# Editing an antibody Fv against the Adar DRBM domain

The target was the DRBM domain of the double-stranded RNA-specific editase Adar from Drosophila melanogaster.

Target sequence: QPKNTVAMLNELRHGLIYKLESQTGPVHAPLFTISVEVDGQKYLGQGRSKKVARIEAAATALRSFIQ

Starting design, numbered sequentially along each chain: VH: EVQLVESGGGLVQPGGSLRLSCAASGFTFSDFFMNWVRQAPGKGLEWVGEIKNKSNKYTTHYAESVKGRFTISRDDSKNSLYLQMNSLKTEDTAVYYCARLSDDNYWSDNPEYYESPWGQGTTVTVSS VL: DIVMTQTPLSLSVTPGQPASISCKSSQSLDYKDDPPELNWVLQKPGQSPQRLIYEASKRDSGVPDRFSGSGSGTDFTLKISRVEAEDVGVYYCMQDEQLATFGQGTKLEIK

Folding the sequences together gives this model.
């Protein structure tokens, strides 16, 4: 199993803070938007659980490390 | 050191009003939702209400038993939380705590984001 | 509102013996792969409440490993493997998956 993006990003930067920015949609099927700030830049991810939204936010941030 | 210190409790007659304050220190107060929890003499803990942070527009929620009579507010520049209590009843007699309950809006490998501090409480007595 | 029901409401234990407290929620605290927002809080005599367990099973810093939490769905348990004199007080479960609600409390005493 590949390592999830939150774990990968933590190896590159410690002390990152993920923040719930919004919860939208119906009560039984919410859509979560979570941000992570890395080196002064905010990266967003969305998911149907808070865990998935964090994985997507970290994925977005990791793309910034690709030259 | 993380601290929450309540003040403003006292003796008040039914129908009266009282304003409680809570001074926070040792953490970034403006990041977190804040809560009031009370405990009547000899009874268990009862959640009173919450106020969210600025990014959640300072939205408040209240227990049904206090809705319409109590108002929670905060001043992030003063690291302070407030509880305005109006139309007080004898059943509002309790020790009132401010607390940072479990906050699932933040995730970090920094353990301070998983702290749940409680104040020492301030006593409100509503009696004729 | 989610109603939290604790059993027993009172518990008297010989020092060194185990204790177990049950907490049942009126609806499931499960949501996909997120951990349940179920907490255990202790109020020692004359003191403010302090959290012991969060996310059903995670111990707060400084909490002895004789305390353990478990459960999912609607059923949660706090166990103390060997009760000590300092463990006396009232134990509350509290959910904060929605607006926070507390159980009635379980008073732990030493026999």
């Amino acid at each position: 199993q590949p390592k999830n993006t939150v774990a990968m990003l933590n190896e590159l930067r410690h002390g990152l803070i993920y923040k719930l920015e919004s919860q939208t949609g119906p009560v039984h099927a919410p859509l979560f938007t979570i941000s992570v700030e890395v080196d002064g830049q905010k990266y967003l991810g969305q998911g149907r659980s808070k865990k998935v939204a964090r994985i997507e936010a970290a994925a977005t941030a990791l793309r910034s490390f690709i030259q | 050191e993380v601290q929450l210190v309540e003040s403003g409790g006292g003796l008040v007659q039914p129908g009266g009003s009282l304003r409680l304050s809570c001074a926070a220190s040792g953490f970034t107060f403006s990041d977190f939702f804040m809560n009031w929890v009370r405990q009547a003499p000899g009874k268990g803990l009862e959640w009173v209400g919450e106020i969210k942070n600025k990014s959640n527009k300072y939205t408040t929620h209240y227990a049904e038993s206090v809705k319409g009579r109590f108002t929670i507010s905060r001043d992030d520049s003063k690291n302070s939380l407030y509880l305005q209590m109006n139309s007080l009843k004898t059943e509002d007699t309790a020790v009132y705590y401010c607390a940072r309950l479990s906050d699932d809006n933040y995730w970090s490998d920094n353990p301070e984001y998983y702290e749940s501090p409680w104040g020492q409480g301030t006593t409100v007595t509503v009696s004729s | 509102d989610i109603v939290m029901t604790q059993t027993p409401l009172s518990l008297s234990v010989t020092p060194g013996q185990p204790a177990s407290i049950s907490c049942k929620s009126s609806q499931s605290l499960d949501y996909k792969d997120d951990p349940p927002e179920l907490n255990w809080v202790l109020q020692k005599p004359g003191q403010s409440p302090q959290r012991l367990i969060y996310e059903a099973s995670k111990r707060d810093s400084g909490v002895p490993d004789r305390f353990s939490g478990s459960g999912s769905g609607t059923d949660f348990t706090l166990k103390i493997s060997r009760v000590e004199a300092e463990d006396v007080g009232v134990y509350y479960c509290m959910q904060d998956e929605q607006l926070a609600t507390f159980g009635q409390g379980t008073k732990l005493e030493i026999k």

All structures and binding effects described here came from computation, not measurement.

## Round 1: light K32G

The binder was altered by light K32G, and its predicted grip on the target loosened greatly. In CDR-L1, the lysine had rested against target loop residues R48 and S49. With glycine, no reliable pose emerged, perhaps because the edit both removed that packing and made CDR-L1 more flexible. The starting design remained the current lead.

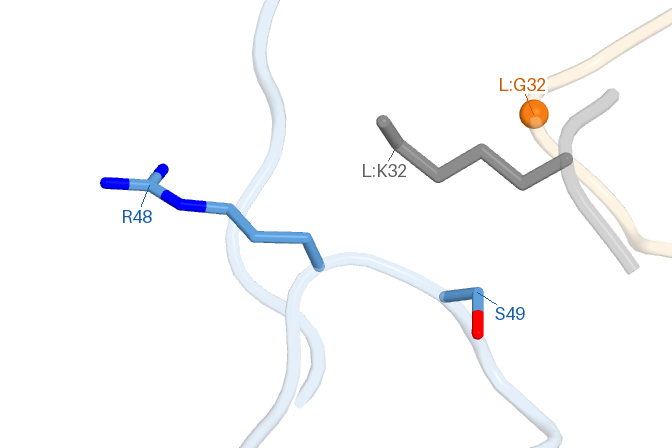
Light K32G beside target R48 and S49, with the old side chain gray, the new one orange and target residues blue. Here and below, any dashes link polar atoms that lie close in one sampled model; a bond that most other predictions lack is treated as absent in the text.

## Round 2: heavy W107L

Heavy W107L was evaluated and predicted to bind far more weakly than the current lead. This CDR-H3 tryptophan had packed against target Y18, L20, I34, K50 and R54, while its backbone hydrogen-bonded to that of Y18. The leucine variant could not be placed with confidence and was dropped. Leucine was probably too small to span this surface of strands and helix.

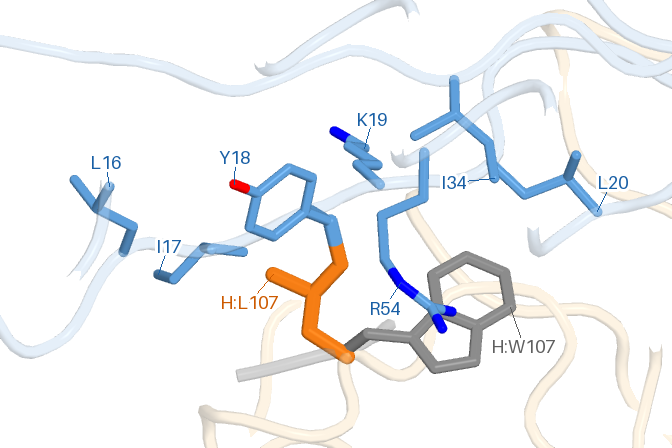
Heavy W107L with target L16 through L20, I34 and R54.

## Round 3: light D34E

Light D34E was assessed; in the predictions it performed about like the current lead. Glutamate kept this CDR-L1 position's packing on target K50 and its hydrogen bonds to the backbone of K50 and K51, at the start of a helix, where negative charge is generally welcome. However, light Y31 lost its bond to target R48, and light D33 its contacts with target S49 and K51. Aspartate stayed.

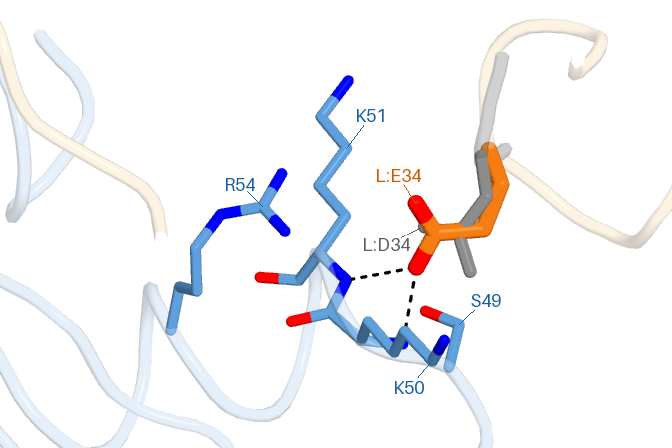
Light D34E with target S49, K50, K51 and R54.

## Round 4: heavy D103T

Altering the binder by heavy D103T tightened its predicted grip. Neither residue at this CDR-H3 position made steady contact with the target, although light D34 gained packing against target S49. The contacts did not directly explain the gain, which may have come from a change in loop shape or charge. The edit was carried forward.

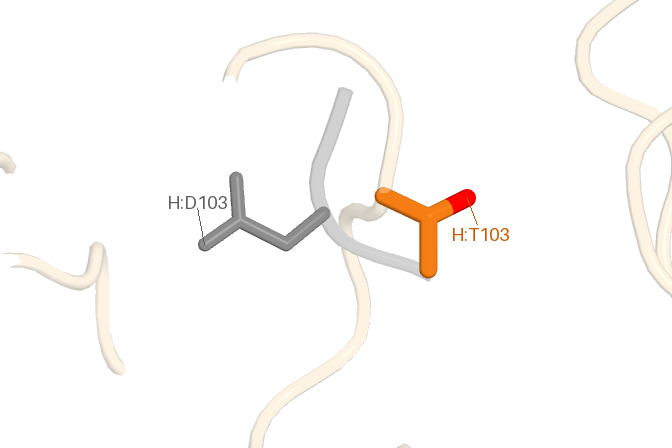
Heavy D103T, with no target residue near enough to be drawn.

## Round 5: heavy D109L

On evaluation, heavy D109L was predicted to bind far more weakly than the current lead. The CDR-H3 aspartate had hydrogen-bonded to the backbone of target G15, whereas leucine lay against target N10. Heavy W107 traded target L20 and I34 for V6, and heavy N105 also lost its packing on L20. The loop appeared to have slipped, and new bonds from heavy S55 and N56 to target E21 did not compensate. The edit was dropped.

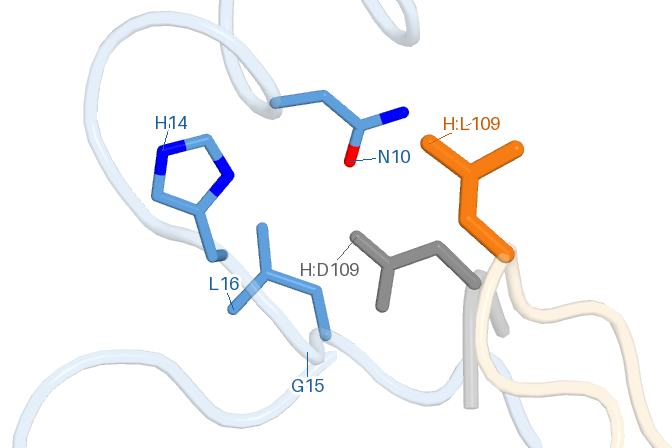
Heavy D109L with target N10, H14, G15 and L16.

## Round 6: heavy D109N

Heavy D109N was assessed; its computed binding fell far below the current lead's. Asparagine resembles aspartate in size but is neutral, and it gave no dependable pose in which to check the bond to target G15. Together with the leucine result, this suggested that the negative charge mattered. Aspartate was retained.

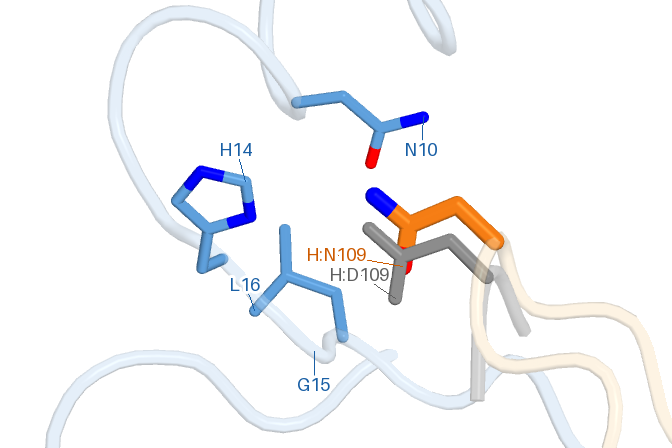
Heavy D109N with target N10, H14, G15 and L16.

## Round 7: light D33W

The binder was changed by light D33W, which greatly loosened its modelled grip. The CDR-L1 aspartate had hydrogen-bonded to target S49 and leaned on target K51. With tryptophan the complex became uncertain, plausibly because a bulky ring could not replace a short polar group at this junction of loop and helix. The edit was discarded.

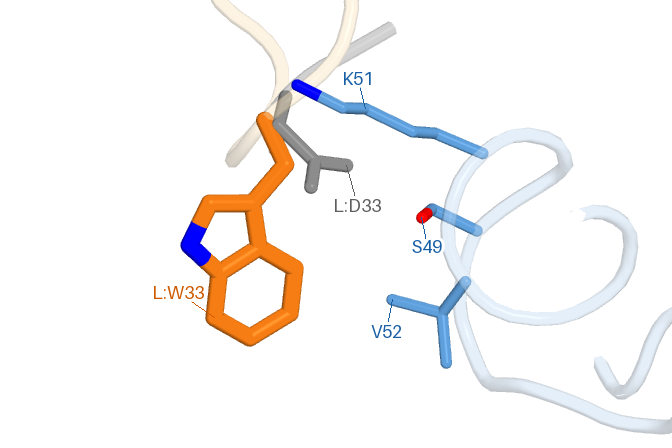
Light D33W with target S49, K51 and V52.

## Round 8: light Q98R

Light Q98R was evaluated and predicted to bind slightly more strongly than the current lead. The CDR-L3 glutamine had no steady partner on the target, and the longer arginine only grazed target loop residue V27. So faint a contact offered little explanation for the small gain. The edit joined heavy D103T in the current lead.

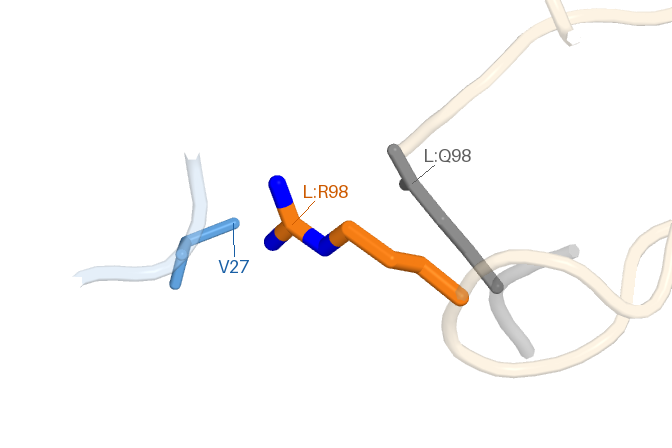
Light Q98R with target V27.

## Round 9: light K32G

Light K32G was assessed again, now on the updated design, and was predicted to underperform the current lead by a wide margin. Removing the lysine that lay against target R48 and S49 once more left no trustworthy pose. The intervening edits had apparently not made it dispensable, so it stayed.

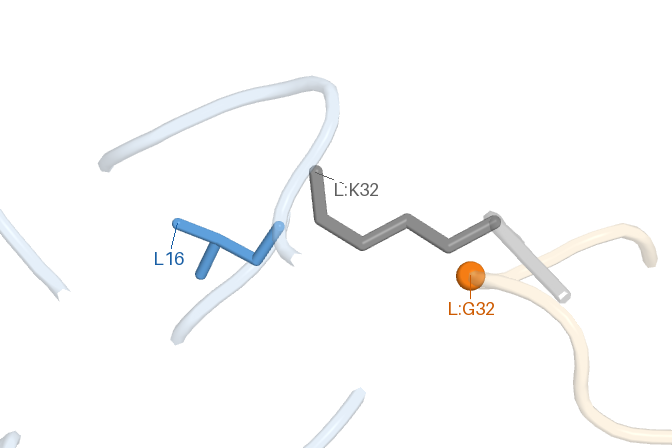
Light K32G with target L16, the old binder laid onto the new pose.

## Round 10: heavy D109E

The binder was altered by heavy D109E, leaving its predicted grip about as it was. In the current lead, aspartate only brushed target H14, G15 and L16, while glutamate hydrogen-bonded to the G15 backbone. Heavy S55 gained a bond to target K19, but heavy D104 and S108 lost hydrogen bonds to target K50 and L16, respectively. The edit was not kept, though its tolerance supported a need for negative charge here.

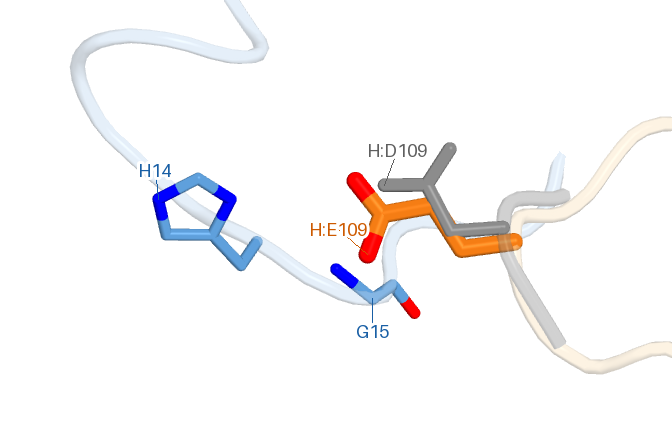
Heavy D109E with target H14 and G15.

## Round 11: heavy S108Y

When evaluated, heavy S108Y showed far weaker predicted binding than the current lead. This CDR-H3 serine had hydrogen-bonded to the backbone of target L16 and sat against target I17. The tyrosine variant could not be positioned reliably, possibly for lack of room so close to the target's main chain. Serine was retained.

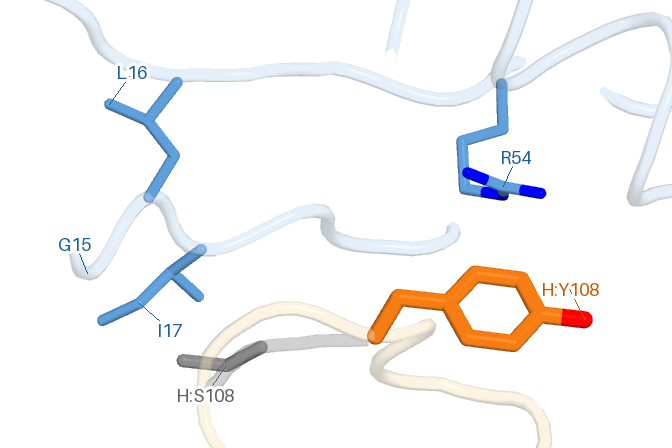
Heavy S108Y with target G15, L16, I17 and R54.

## Round 12: heavy Y106W

Heavy Y106W was assessed; it fell far short of the current lead in the predictions. The CDR-H3 tyrosine had packed against target K19, and tryptophan reached target I17 as well. Heavy S55 and N56 gained bonds to the backbone of target E21, but heavy N105 and W107 lost their packing on target L20, and heavy D104 exchanged its backbone bond to target K50 for packing. The larger ring may have displaced its neighbours, and it was not kept.

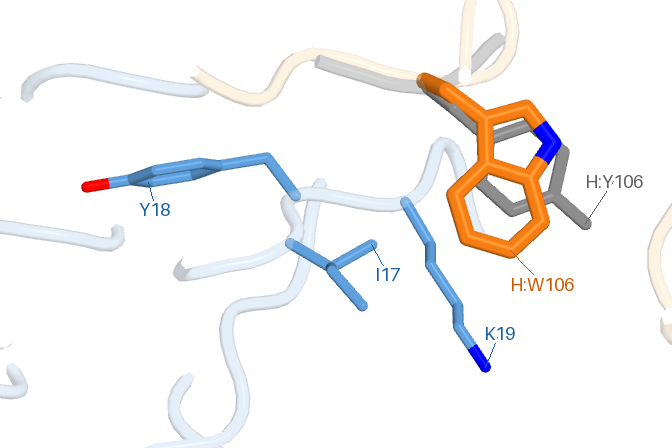
Heavy Y106W with target I17, Y18 and K19.

## Round 13: heavy W107M

Changing the binder by heavy W107M sharply loosened its computed grip. Tryptophan had covered target Y18, L20, I34, K50 and R54, whereas methionine, like leucine, yielded no convincing pose. Hydrophobic character alone seemed insufficient without the broad, rigid ring. Tryptophan stayed.

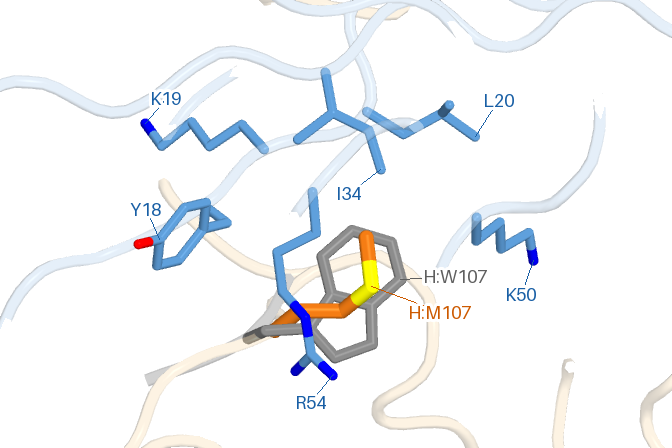
Heavy W107M with target Y18, K19, L20, I34, K50 and R54.

## Round 14: light D33Q

Light D33Q was evaluated and predicted to bind far more weakly than the current lead. The aspartate's bond to target S49 and packing on target K51 gave way to an uncertain complex. Since polar glutamine fared poorly, as tryptophan had, the site probably needed aspartate's short reach, its charge or both. The edit was dropped.

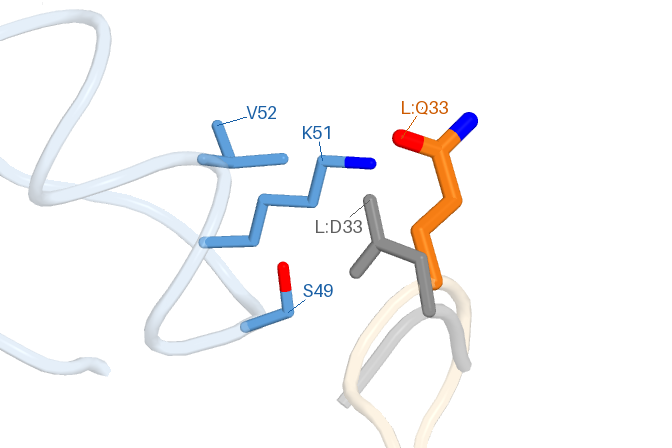
Light D33Q with target S49, K51 and V52.

## Round 15: light D34H

Light D34H was assessed; the modelled binder greatly underperformed the current lead. Aspartate had packed against target S49 and K50 and bonded to the backbone of K50 and K51. Histidine gave no reliable arrangement and was discarded. Given that glutamate had been tolerated, the likely requirement was a carboxylate at the start of the target helix.

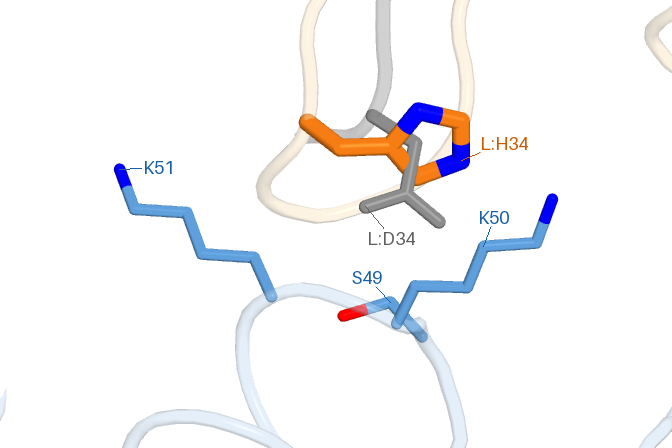
Light D34H with target S49, K50 and K51.

## Round 16: heavy N56M

The binder was altered by heavy N56M, and its predicted grip tightened. In CDR-H2, asparagine had only skimmed target strand residues L20, E21 and S22. Methionine packed against L20 and S22, and neighbouring heavy S55 gained a hydrogen bond to target K19. A nonpolar side chain probably suited the target's leucine better than an amide did. The edit entered the current lead.

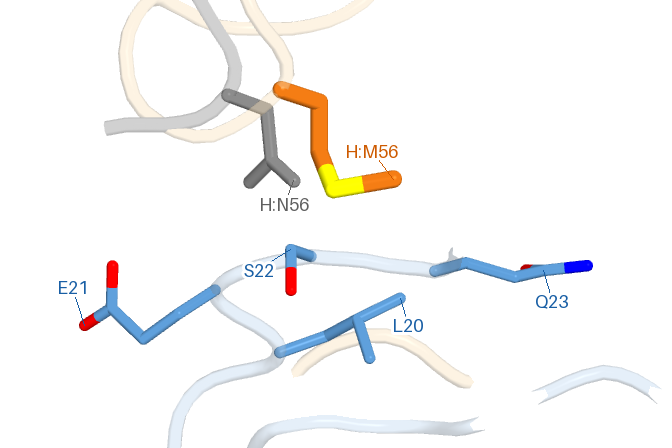
Heavy N56M with target L20, E21, S22 and Q23.

## Round 17: heavy Y106I

Heavy Y106I was evaluated and predicted to bind more strongly than the current lead. Tyrosine had rested on target I17 and K19, while isoleucine made only glancing contact with I17, Y18 and K19. Target K19 lost its bond to heavy S55 and formed a salt bridge with heavy D31 in CDR-H1, and heavy S55 and M56 gained packing on target E21. Less bulk may have let these residues settle closer, consistent with the poor result for tryptophan. The edit was carried forward.

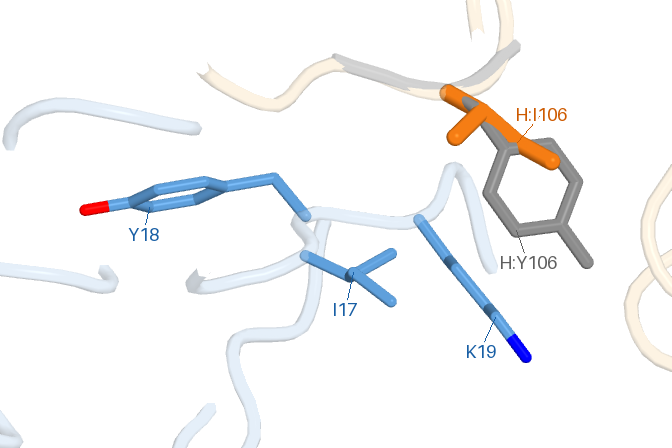
Heavy Y106I with target I17, Y18 and K19.

## Round 18: heavy M56L

Heavy M56L was assessed; its predicted performance was about that of the current lead. Leucine kept methionine's packing on target L20 and S22, but not on E21. Heavy W107 gained contact with target K19 and light R98 with target V27, while heavy D109 lost its bond to target G15 and light Y31 its packing on target R48. Either nonpolar side chain seemed adequate, and methionine stayed.

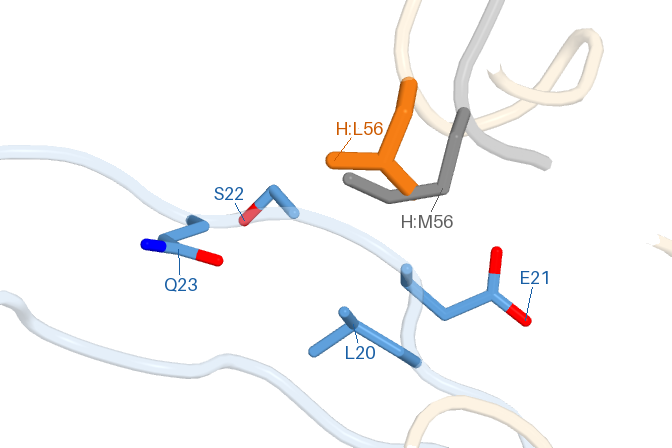
Heavy M56L with target L20, E21, S22 and Q23.

## Round 19: heavy N105D

Altering the binder by heavy N105D left its computed grip roughly unchanged. This CDR-H3 position kept its backbone-to-backbone bond with target L20 but stopped packing against it. Heavy S55 also lost its contacts with target E21, and heavy M56 its packing on target S22. The surviving main-chain bond may explain the tolerance. The edit was not adopted.

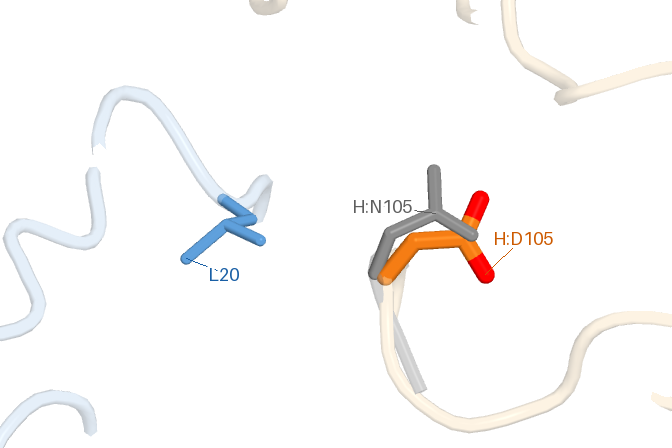
Heavy N105D with target L20.

## Heavy D103T + heavy N56M + heavy Y106I + light Q98R

The best design overall was the one reached in round 17. It carried these four edits and was predicted to bind far more strongly than the starting design, with a confidently modelled interface.

Final sequence: VH: EVQLVESGGGLVQPGGSLRLSCAASGFTFSDFFMNWVRQAPGKGLEWVGEIKNKSMKYTTHYAESVKGRFTISRDDSKNSLYLQMNSLKTEDTAVYYCARLSTDNIWSDNPEYYESPWGQGTTVTVSS VL: DIVMTQTPLSLSVTPGQPASISCKSSQSLDYKDDPPELNWVLQKPGQSPQRLIYEASKRDSGVPDRFSGSGSGTDFTLKISRVEAEDVGVYYCMQDERLATFGQGTKLEIK

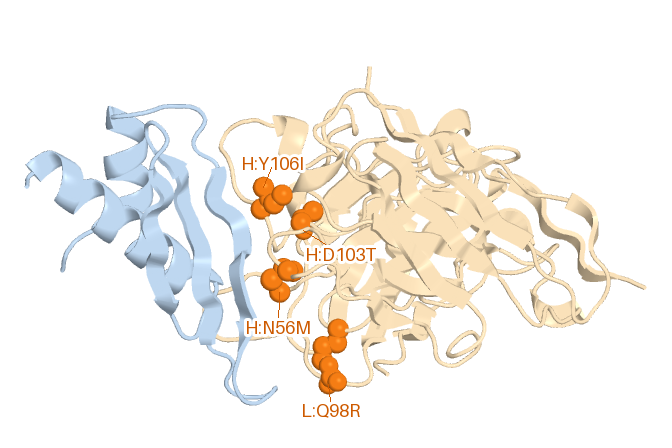
The whole final complex, with the target pale blue, the binder pale orange and the side chains that differ from the start as orange spheres.

The predictions favored a binder that held both the target strand around Y18 and L20 and the target's loop-to-helix junction from R48 to K51. On the strand, heavy N105 and W107 supplied backbone pairing, with tryptophan's broad ring as the apparent anchor. Beside them, the preference was for a small polar residue at heavy 108 and an acid at heavy 109. At the junction, it was for lysine at light 32, aspartate at light 33 and either acid at light 34. Heavy D104, heavy Y113 and light Y31 also contacted the target but were never edited.

Predicted gains came from around this core: a nonpolar side chain at heavy 56, isoleucine in place of an aromatic ring at heavy 106 and, for less clear reasons, threonine at heavy 103 and, slightly, arginine at light 98. The predictions argued against shrinking heavy W107, putting glycine at light 32, adding bulk at heavy 106 or 108, or replacing the acids at heavy 109, light 33 and light 34 with uncharged residues.